Target, the carrier domain of beauvericin nonribosomal cyclodepsipeptide synthetase from Beauveria bassiana: TLETGPEARLKEVWLQSFNLEPASPKCGASFFELGGDSITAIKMVNMARAAGLELKVSDIFQNPTLARLQAVMSGDS

Starting antibody Fv: VH: QVQLVQSGAEVKKPGASVKVSCKGSGYDFEYYFIHWVRQAPGQRLEWIGEILPINGNIKYNQKFKGRVTLTVDISASTAYMELSSLRSEDTAVYYCAREDELPGNYLTLNIWGQGTLVTVSS VL: DVVMTQSPLSLPVTPGEPASISCRSSQSLVLSEDNNFLNWYLQKPGQSPQLLIYGASNRASGVPDRFSGSGSGTDFTLKISRVEAEDVGVYYCMQARHLPWTFGQGTKVEIK

A model of the two together, with the target as the first chain:
């Protein structure tokens, strides 16, 4: 299959981590509002690595929504 | 309904400090970034910084770093912005705004407080 | 910082006529091929800014369909198909792609 971009791969990791459908309005909720904790963050980092992404637990806590996290992954700001 | 209600107008002398409050209601306060934005008379809007209540993470516009302090009181669902060493050019309306991530995962400032006029005059 | 430049800065219009506002950014606002982190706000006289358009082209809740947004990358446009009296105020573009978030100079729309 064709490789998807890092933003799309991160979205898939996010959806799987919280068991969300792609069109869910909850997709934009914060990591914390979705019930995320340190264990969730570690699992997310492991899934991201398997998808070829470099993600740290601190990235998640500092940028705890999907769009914020995607922005960090696609370019530093 | 989601609301942000700010403290009243302030008149200050140069060199003083001001602390503006922003009380959130109608939502789970701790989970949403609160941003601060100001507007001097006849000027464009200017982003000051952001704070995430649940963990206290803060980012400042470097223009204001060293003079601005953002804090929260989660039990009171209230965010505060304190600006020190005031000058006449700090005369502006100061807004708080809640960050929303809207469909398609877009970052917005969707809910705004009513604004707090801070006047700095000698 | 990303510089946001609006044109025109003053836009007197006759009611019922169209209006068009341009916004250009000094850096690309694209996060993905179709996702542009460009928002439009209206600040009516004496009021706080209100969100009109997000993601370059999506109308916020409650915004009439006479407002539309377009553009990609660094070049964006807000259009009002038929200006009404309630549309007066200052329109700002804002980018949310790069910190610090920055606004355009504003375009004052008024009835002539």
């Amino acid at each position: 299959t064709l490789e998807t971009g890092p933003e799309a791969r991160l979205k898939e990791v996010w959806l799987q981590s919280f068991n969300l459908e792609p069109a869910s309005p909850k997709c934009g909720a914060s990591f914390f509002e979705l019930g995320g904790d340190s264990i969730t963050a570690i699992k997310m980092v492991n899934m991201a690595r398997a998808a070829g992404l470099e993600l740290k637990v601190s990235d998640i806590f500092q940028n705890p929504t999907l769009a914020r996290l995607q922005a960090v992954m696609s370019g530093d700001s | 309904q989601v609301q942000l209600v700010q403290s009243g107008a302030e008149v200050k002398k140069p060199g003083a400090s001001v602390k503006v409050s922003c009380k959130g209601s109608g939502y789970d306060f701790e989970y949403y970034f609160i941003h601060w934005v100001r507007q001097a008379p006849g000027q464009r809007l200017e982003w000051i910084g952001e704070i995430l209540p649940i963990n206290g993470n803060i980012k400042y516009n470097q223009k204001f770093k060293g003079r601005v302090t953002l804090t929260v009181d989660i039990s009171a669902s209230t965010a505060y912005m304190e600006l020190s060493s005031l000058r006449s050019e700090d005369t502006a309306v100061y807004y708080c705004a809640r960050e929303d991530e809207l469909p398609g995962n877009y970052l917005t400032l969707n809910i705004w407080g009513q604004g707090t006029l801070v006047t700095v005059s000698s | 910082d990303v510089v946001m430049t609006q044109s025109p800065l003053s836009l007197p219009v006759t009611p019922g006529e169209p209006a068009s506002i341009s916004c250009r950014s000094s850096q690309s606002l694209v996060l993905s091929e179709d996702n542009n982190f460009l928002n439009w706000y209206l600040q009516k006289p004496g009021q706080s800014p209100q969100l009109l358009i997000y993601g370059a082209s999506n109308r916020a809740s409650g915004v009439p369909d006479r407002f539309s947004g377009s553009g990609s990358g660094t070049d964006f446009t807000l259009k009002i198909s038929r200006v009404e009296a309630e549309d007066v105020g200052v329109y700002y573009c804002m980018q949310a792609r790069h910190l610090p978030w920055t606004f355009g100079q504003g375009t004052k729309v008024e009835i002539k």

The site combines the target's stretch from Cys27 to Glu33 with a partly helical region running from Phe61 to the C-terminus. It offers nonpolar surface at Phe32, Pro64 and Ala67, a negative charge at Glu33 and a positive one at Arg68. Antibody residues carry H: or L: for the heavy or light chain, numbered sequentially along each, and target residues have no prefix. All structures and binding effects here are predicted, and none is measured.

Step 1 changes H:Ile54 to Met and H:Leu107 to Asp. The isoleucine rests on Phe32, while the leucine, in CDR-H3, lies against Ala67 and Arg68. In this variant, the predicted interaction is weakened. There is no reliable bound structure to inspect, but aspartate may be a poor substitute for nonpolar packing, even beside an arginine. The starting design remains the current lead.

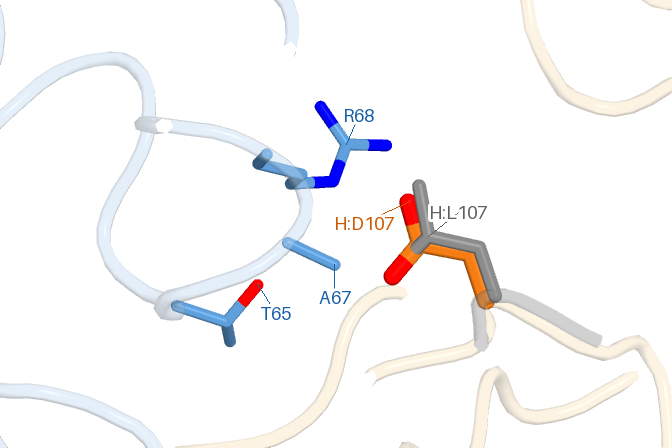
H:Leu107 to Asp, overlaid on the earlier pose near Thr65, Ala67 and Arg68, with the old side chain gray, the new one orange and target residues blue. Only one of the repeated predictions is pictured each time, with dashes for its possible hydrogen bonds; the text counts only contacts that most of the models share.

Step 2 pairs H:Tyr32 to Met with L:Arg97 to Ser. The tyrosine touches and hydrogen-bonds to Glu33, and the arginine hydrogen-bonds to Ser74. This one is a drop, as it is expected to bind worse. Its placement is uncertain, though methionine lacks the hydroxyl and serine probably lacks the reach to keep those bonds.

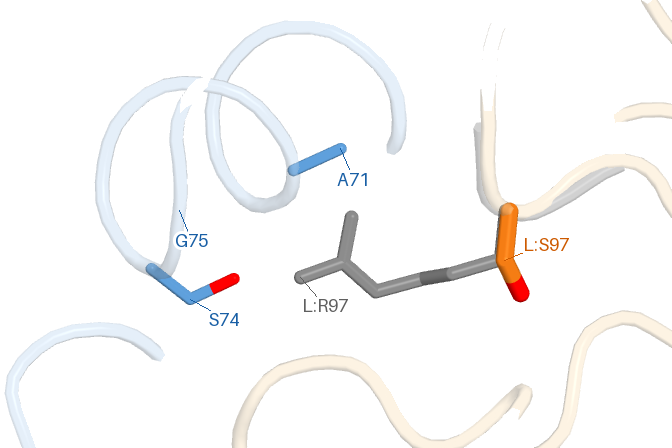
L:Arg97 to Ser, overlaid on the earlier pose beside Ala71, Ser74 and Gly75.

Step 3 makes two CDR-H3 replacements, H:Glu101 to Val and H:Asn105 to Asp. The glutamate fits against Gly28 and Ala67 and hydrogen-bonds to Thr65 and the Ala67 backbone, while the asparagine touches Leu66. The resulting sequence is predicted to bind more loosely. Its contacts cannot be assigned, but a valine side chain cannot hydrogen-bond, which may account for part of the loss.

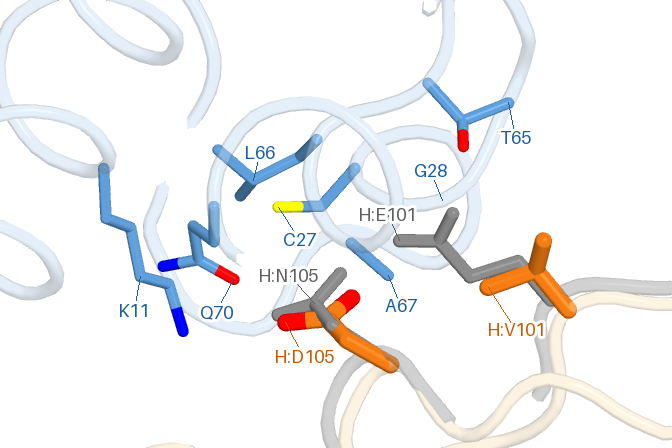
H:Glu101 to Val and H:Asn105 to Asp, with Gly28, Thr65, Leu66 and Ala67.

Step 4 takes H:Phe33 to Pro and L:Leu31 to Ile. The phenylalanine covers Pro64 and Arg68, and the leucine meets the helix at Gln70 and Ala71. The prediction classes this mutant as affinity-reducing. No dependable structure emerges; proline removes the aromatic ring and may distort CDR-H1, although the isoleucine could also contribute.

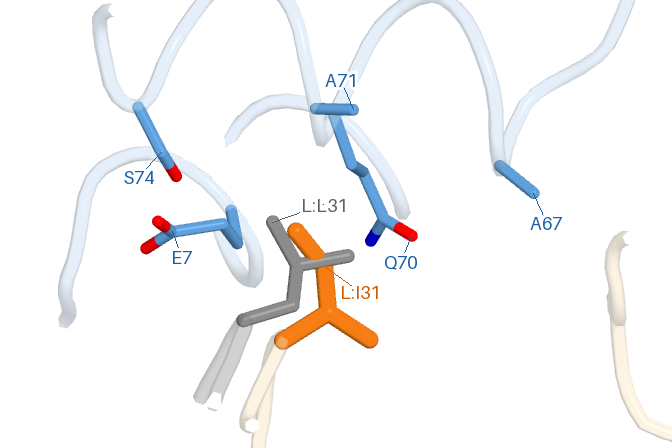
L:Leu31 to Ile, with Glu7, Ala67, Gln70 and Ala71.

Step 5 tries H:Tyr31 to Gly and H:Phe33 to Trp. The tyrosine lies across Phe32 and Glu33, and the phenylalanine across Pro64 and Arg68. With these replacements, the modelled binder holds the target less firmly. The geometry is unresolved, but glycine plausibly gives up useful packing, and tryptophan may be too bulky.

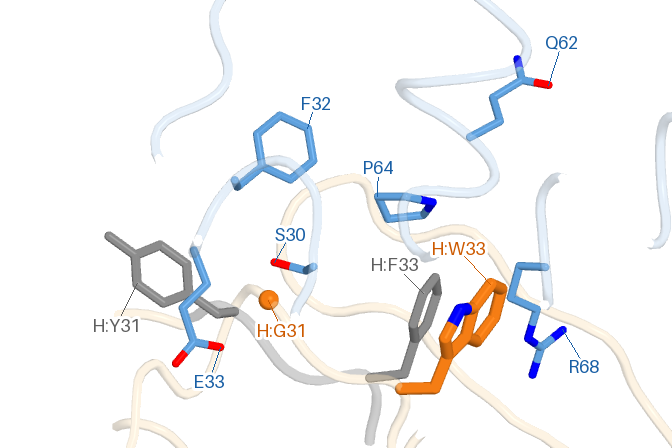
H:Tyr31 to Gly and H:Phe33 to Trp, with Phe32, Glu33, Pro64 and Arg68.

Step 6 changes H:Phe33 to Tyr, again over Pro64 and Arg68, and L:Leu99 to Thr, where the leucine only grazes Ser77. In this variant, the predicted interaction is strengthened, and it becomes the current lead. H:Tyr33 stays against Arg68 and hydrogen-bonds to the Gln62 backbone, while L:Thr99 bonds to the backbone of Ser77. Elsewhere, H:Tyr31 and H:Tyr32 gain hydrogen bonds with Ser30, the positive H:Lys59 is no longer close to Arg68, and L:Arg97 loses its bond to the Ser74 side chain. Adding a hydroxyl while keeping the ring seems a good fit, but either replacement could be responsible.

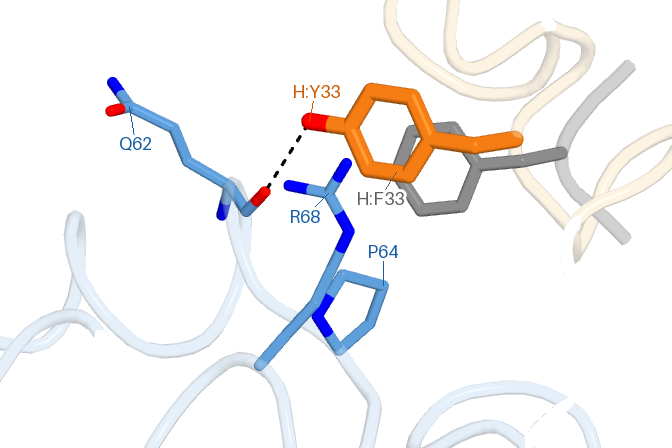
H:Phe33 to Tyr, with Gln62, Pro64 and Arg68.

Step 7 combines H:Asn57 to Arg with L:Phe37 to Tyr. The old residues touch Gln62 and Ala67, respectively. The variant is dropped, with far worse computed binding. Without a trustworthy pose I can only suggest that the arginine is repelled by Arg68, or that the added hydroxyl crowds Ala67.

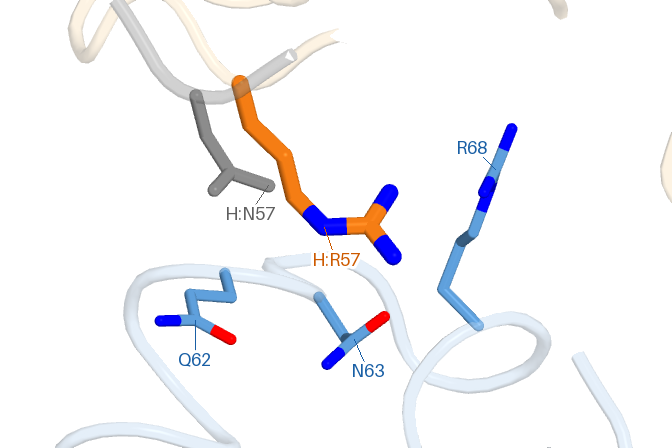
H:Asn57 to Arg, with Gln62, Asn63 and Arg68.

Step 8 takes H:Tyr106 to Phe and L:Arg97 to Ser. The tyrosine just brushes Ala67, and in the current lead the arginine hydrogen-bonds to the backbones of Ser74 and Asp76. This sequence is predicted to bind far more loosely, with no clear docking arrangement. L:Ser97 also appears in step 2, which casts suspicion on it, though it is never tested alone.

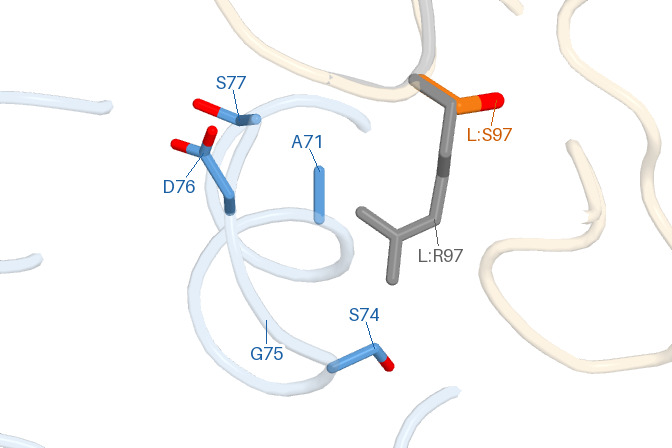
L:Arg97 to Ser, overlaid on the earlier pose beside Ser74, Asp76 and Ser77.

Step 9 changes H:Glu50 to Tyr and H:Glu99 to Trp. Both glutamates form salt bridges with Arg68. The mutant is computed to be strongly affinity-reducing. Its bound position is unknown, but exchanging the arginine's charge partners for large neutral rings probably costs both attraction and fit.

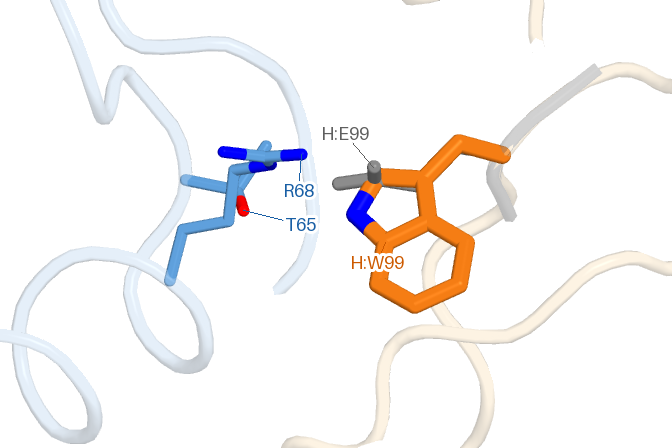
H:Glu99 to Trp, overlaid on the earlier pose beside Thr65 and Arg68.

Step 10 tries H:Tyr31 to Leu and H:Ile54 to Leu. Both old side chains lean on Phe32, and the tyrosine also touches Glu33 and bonds to Ser30 through its own backbone. With these leucines, the binder is expected to hold the target much less firmly. No new contacts can be trusted, but the result suggests that shape matters around Phe32, beyond simple hydrophobicity.

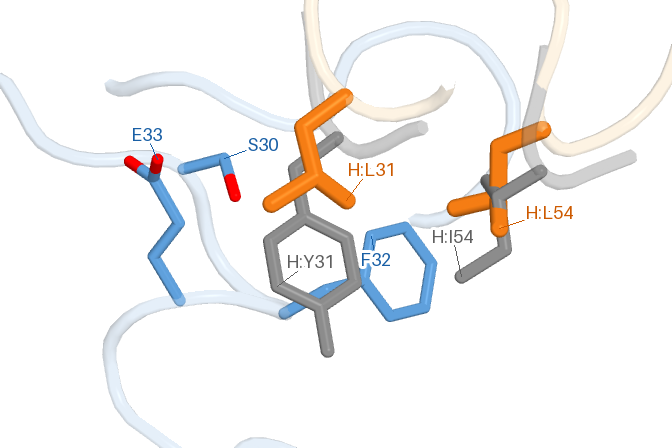
H:Tyr31 to Leu and H:Ile54 to Leu, with Ser30, Phe32 and Glu33.

Step 11 alters CDR-H2 with H:Leu52 to Phe and H:Asn55 to Pro. The leucine sits on Pro64, and the asparagine hydrogen-bonds to the Phe61 backbone. In this variant, the modelled interaction is greatly weakened, and the complex is poorly defined. Proline cannot donate a hydrogen bond and may bend the loop, while phenylalanine may overfill the space at Pro64.

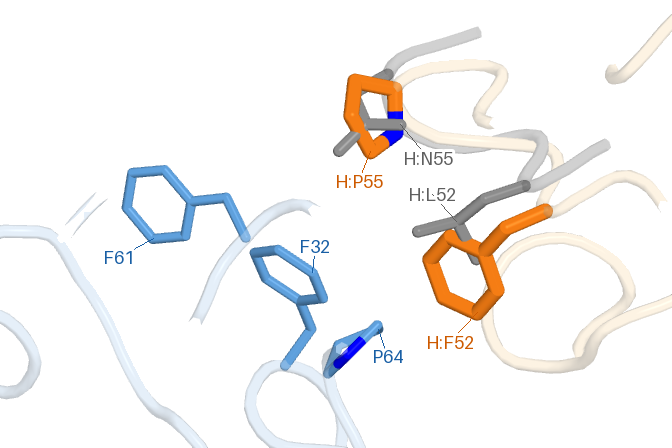
H:Leu52 to Phe and H:Asn55 to Pro, with Phe32, Phe61 and Pro64.

Step 12 alters CDR-L1 with L:Leu31 to His and L:Phe37 to Gln. The leucine contacts Glu7, Gln70 and Ala71, and the phenylalanine covers Ala67. The variant is a drop, predicted to bind worse. L:His31 lies against Ala67, Gln70 and Ala71 and hydrogen-bonds to Gln70 and the Ala67 backbone. However, L:Gln37 hardly reaches Ala67, and H:Tyr32 loses its bond to Ser30. The new polar contacts apparently do not repay the lost nonpolar cover.

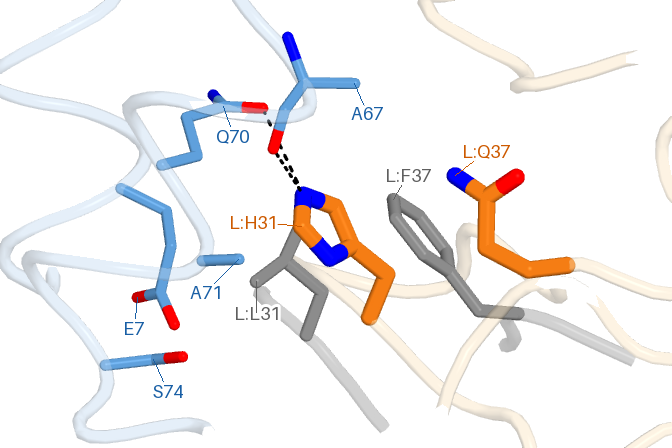
L:Leu31 to His and L:Phe37 to Gln, with Glu7, Ala67, Gln70 and Ala71.

Step 13 takes H:Tyr31 to Phe and H:Asn57 to Phe. The tyrosine contacts Ser30, Phe32 and Glu33, and the asparagine touches Gln62. This sequence is predicted to bind more tightly and becomes the current lead. Both phenylalanines keep the same partners, and L:Arg97 loses its bond to the Ser74 backbone, so the contacts do not explain the gain. A broader surface against Gln62 is one possibility.

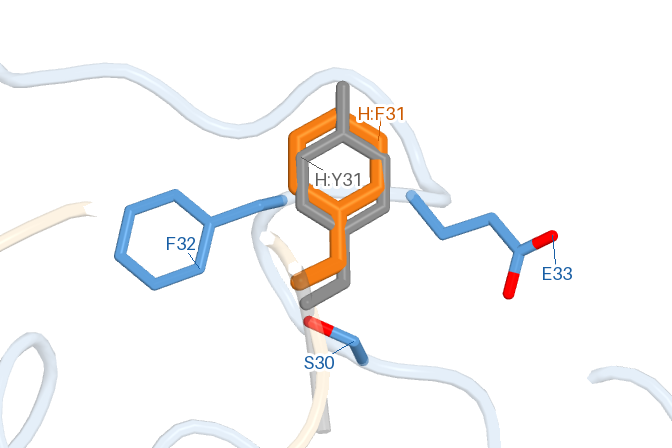
H:Tyr31 to Phe, with Ser30, Phe32 and Glu33.

Step 14 pairs H:Asp28 to Thr with H:Phe31 to Tyr. The aspartate sits near the likewise negative Glu33, and the phenylalanine rests on Phe32 and Glu33. The prediction classes the mutant as affinity-enhancing, making it the current lead. H:Thr28 only skims Glu33, and the restored H:Tyr31 keeps the packing and the backbone bond to Ser30. Relief of charge repulsion is the likeliest reason, although the replacements are not tested separately.

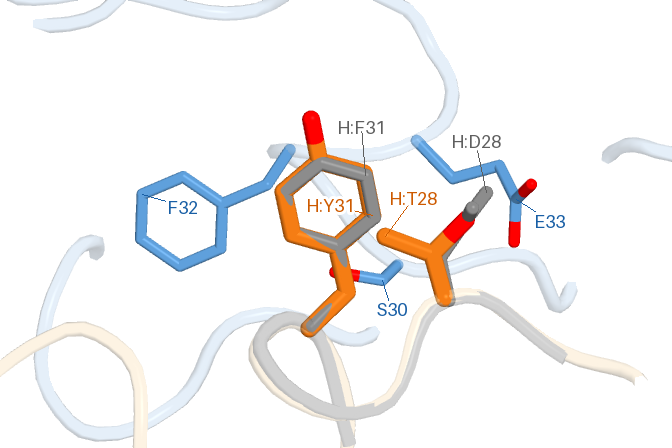
H:Asp28 to Thr and H:Phe31 to Tyr, with Ser30, Phe32 and Glu33.

Step 15 changes H:Asn55 to Leu and H:Lys59 to Gly. The asparagine bonds to the Phe61 backbone, while the lysine has no lasting target contact. With these replacements, the modelled binder holds the target much less firmly, so the current lead stays. H:Leu55 and H:Phe57 now touch Phe61, but the hydrogen bond is gone, and H:Gly59 stays out of steady contact. As in step 11, losing that bond may be costly, though glycine could also loosen the local fold.

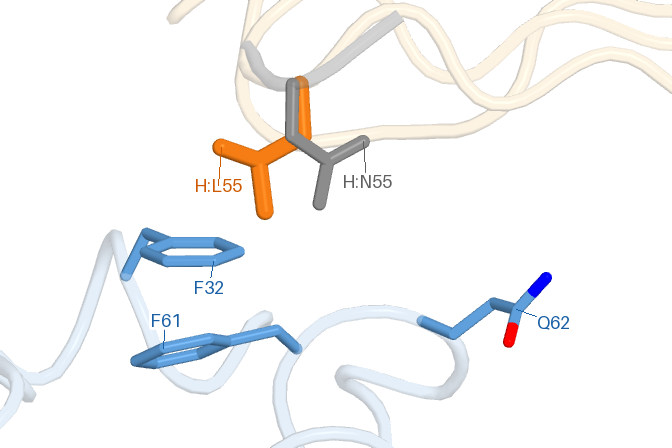
H:Asn55 to Leu, with Phe32, Phe61 and Gln62.

Step 16 tries H:Tyr31 to Glu and H:Glu101 to Thr. The tyrosine covers Phe32 and Glu33, and the glutamate touches Gly28 and bonds to Thr65 and the Ala67 backbone. In this variant, the predicted interaction is greatly weakened. H:Glu31 still meets Phe32 but puts negative charge beside Glu33, and H:Thr101 retains only the Gly28 contact. H:Tyr32 also loses its packing on Ser30 and Glu33. Repulsion and lost contacts seem to outweigh new hydrogen bonds from H:Lys59 to Ser77 and from H:Asn105 to Ala67 and Gln70.

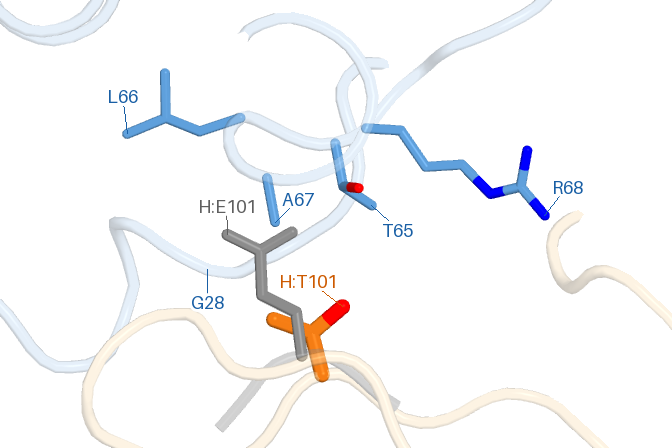
H:Glu101 to Thr, with Gly28, Thr65 and Ala67.

Step 17 combines H:Tyr31 to Phe with H:Tyr33 to Trp. The first tyrosine lies on Phe32 and Glu33, and the second rests against Arg68 and bonds to the Gln62 backbone. The variant is dropped, since it is expected to bind far worse, and it has no settled pose. H:Phe31 is tolerated in step 13, so the likelier cause is tryptophan, which is larger, lacks the hydroxyl and also features in step 5.

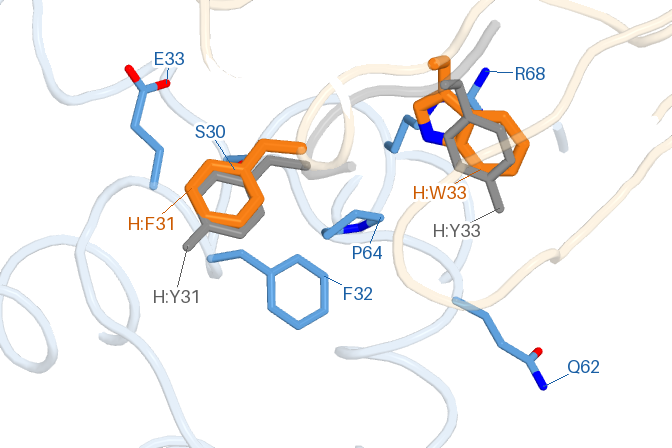
H:Tyr31 to Phe and H:Tyr33 to Trp, with Phe32, Glu33, Gln62 and Arg68.

The best design overall comes from step 14 and carries H:Asp28 to Thr, H:Phe33 to Tyr, H:Asn57 to Phe and L:Leu99 to Thr. It is predicted to bind far better than the start, with a confidently modelled interface.

Its sequence: VH: QVQLVQSGAEVKKPGASVKVSCKGSGYTFEYYYIHWVRQAPGQRLEWIGEILPINGFIKYNQKFKGRVTLTVDISASTAYMELSSLRSEDTAVYYCAREDELPGNYLTLNIWGQGTLVTVSS VL: DVVMTQSPLSLPVTPGEPASISCRSSQSLVLSEDNNFLNWYLQKPGQSPQLLIYGASNRASGVPDRFSGSGSGTDFTLKISRVEAEDVGVYYCMQARHTPWTFGQGTKVEIK

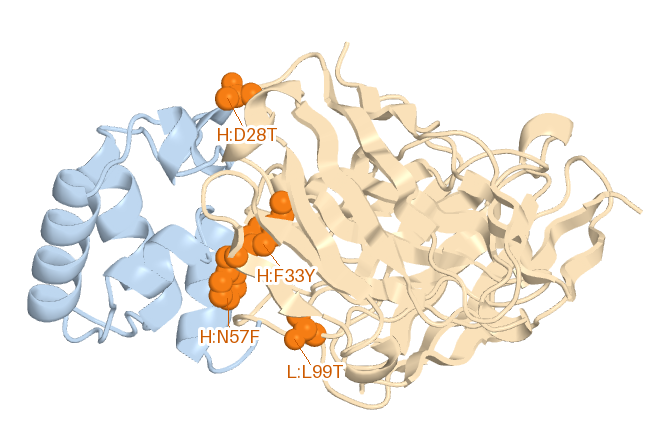
The whole final complex, with the target pale blue, the binder pale orange and the side chains that differ from the start as orange spheres.

Since every step changes two residues, preferences at single positions are inferences. The predictions favor acidic partners for Arg68 at H:Glu50 and H:Glu99, with H:Tyr33 and H:Leu107 packed alongside. They also favor side chains that hydrogen-bond to the target's backbone: H:Tyr33 at Gln62, H:Asn55 at Phe61 and H:Glu101 at Ala67. Around these, the preferred packing comes from an aromatic ring at H:31 and from H:Ile54 on Phe32, H:Leu52 on Pro64 and H:Phe57 on Gln62. Near Glu33, they favor neutral residues, with H:Tyr32 donating a hydrogen bond. The light chain does best with nonpolar L:Leu31 and L:Phe37 and a polar CDR-L3 facing the target's tail, where L:His98, between L:Arg97 and L:Thr99, bonds to Asp76.

The predictions disfavor negative charge beside Glu33, tryptophan or proline at H:33, bulky rings in place of the glutamates around Arg68, and giving up hydrogen bonds to the target's backbone in exchange for more hydrophobic contact.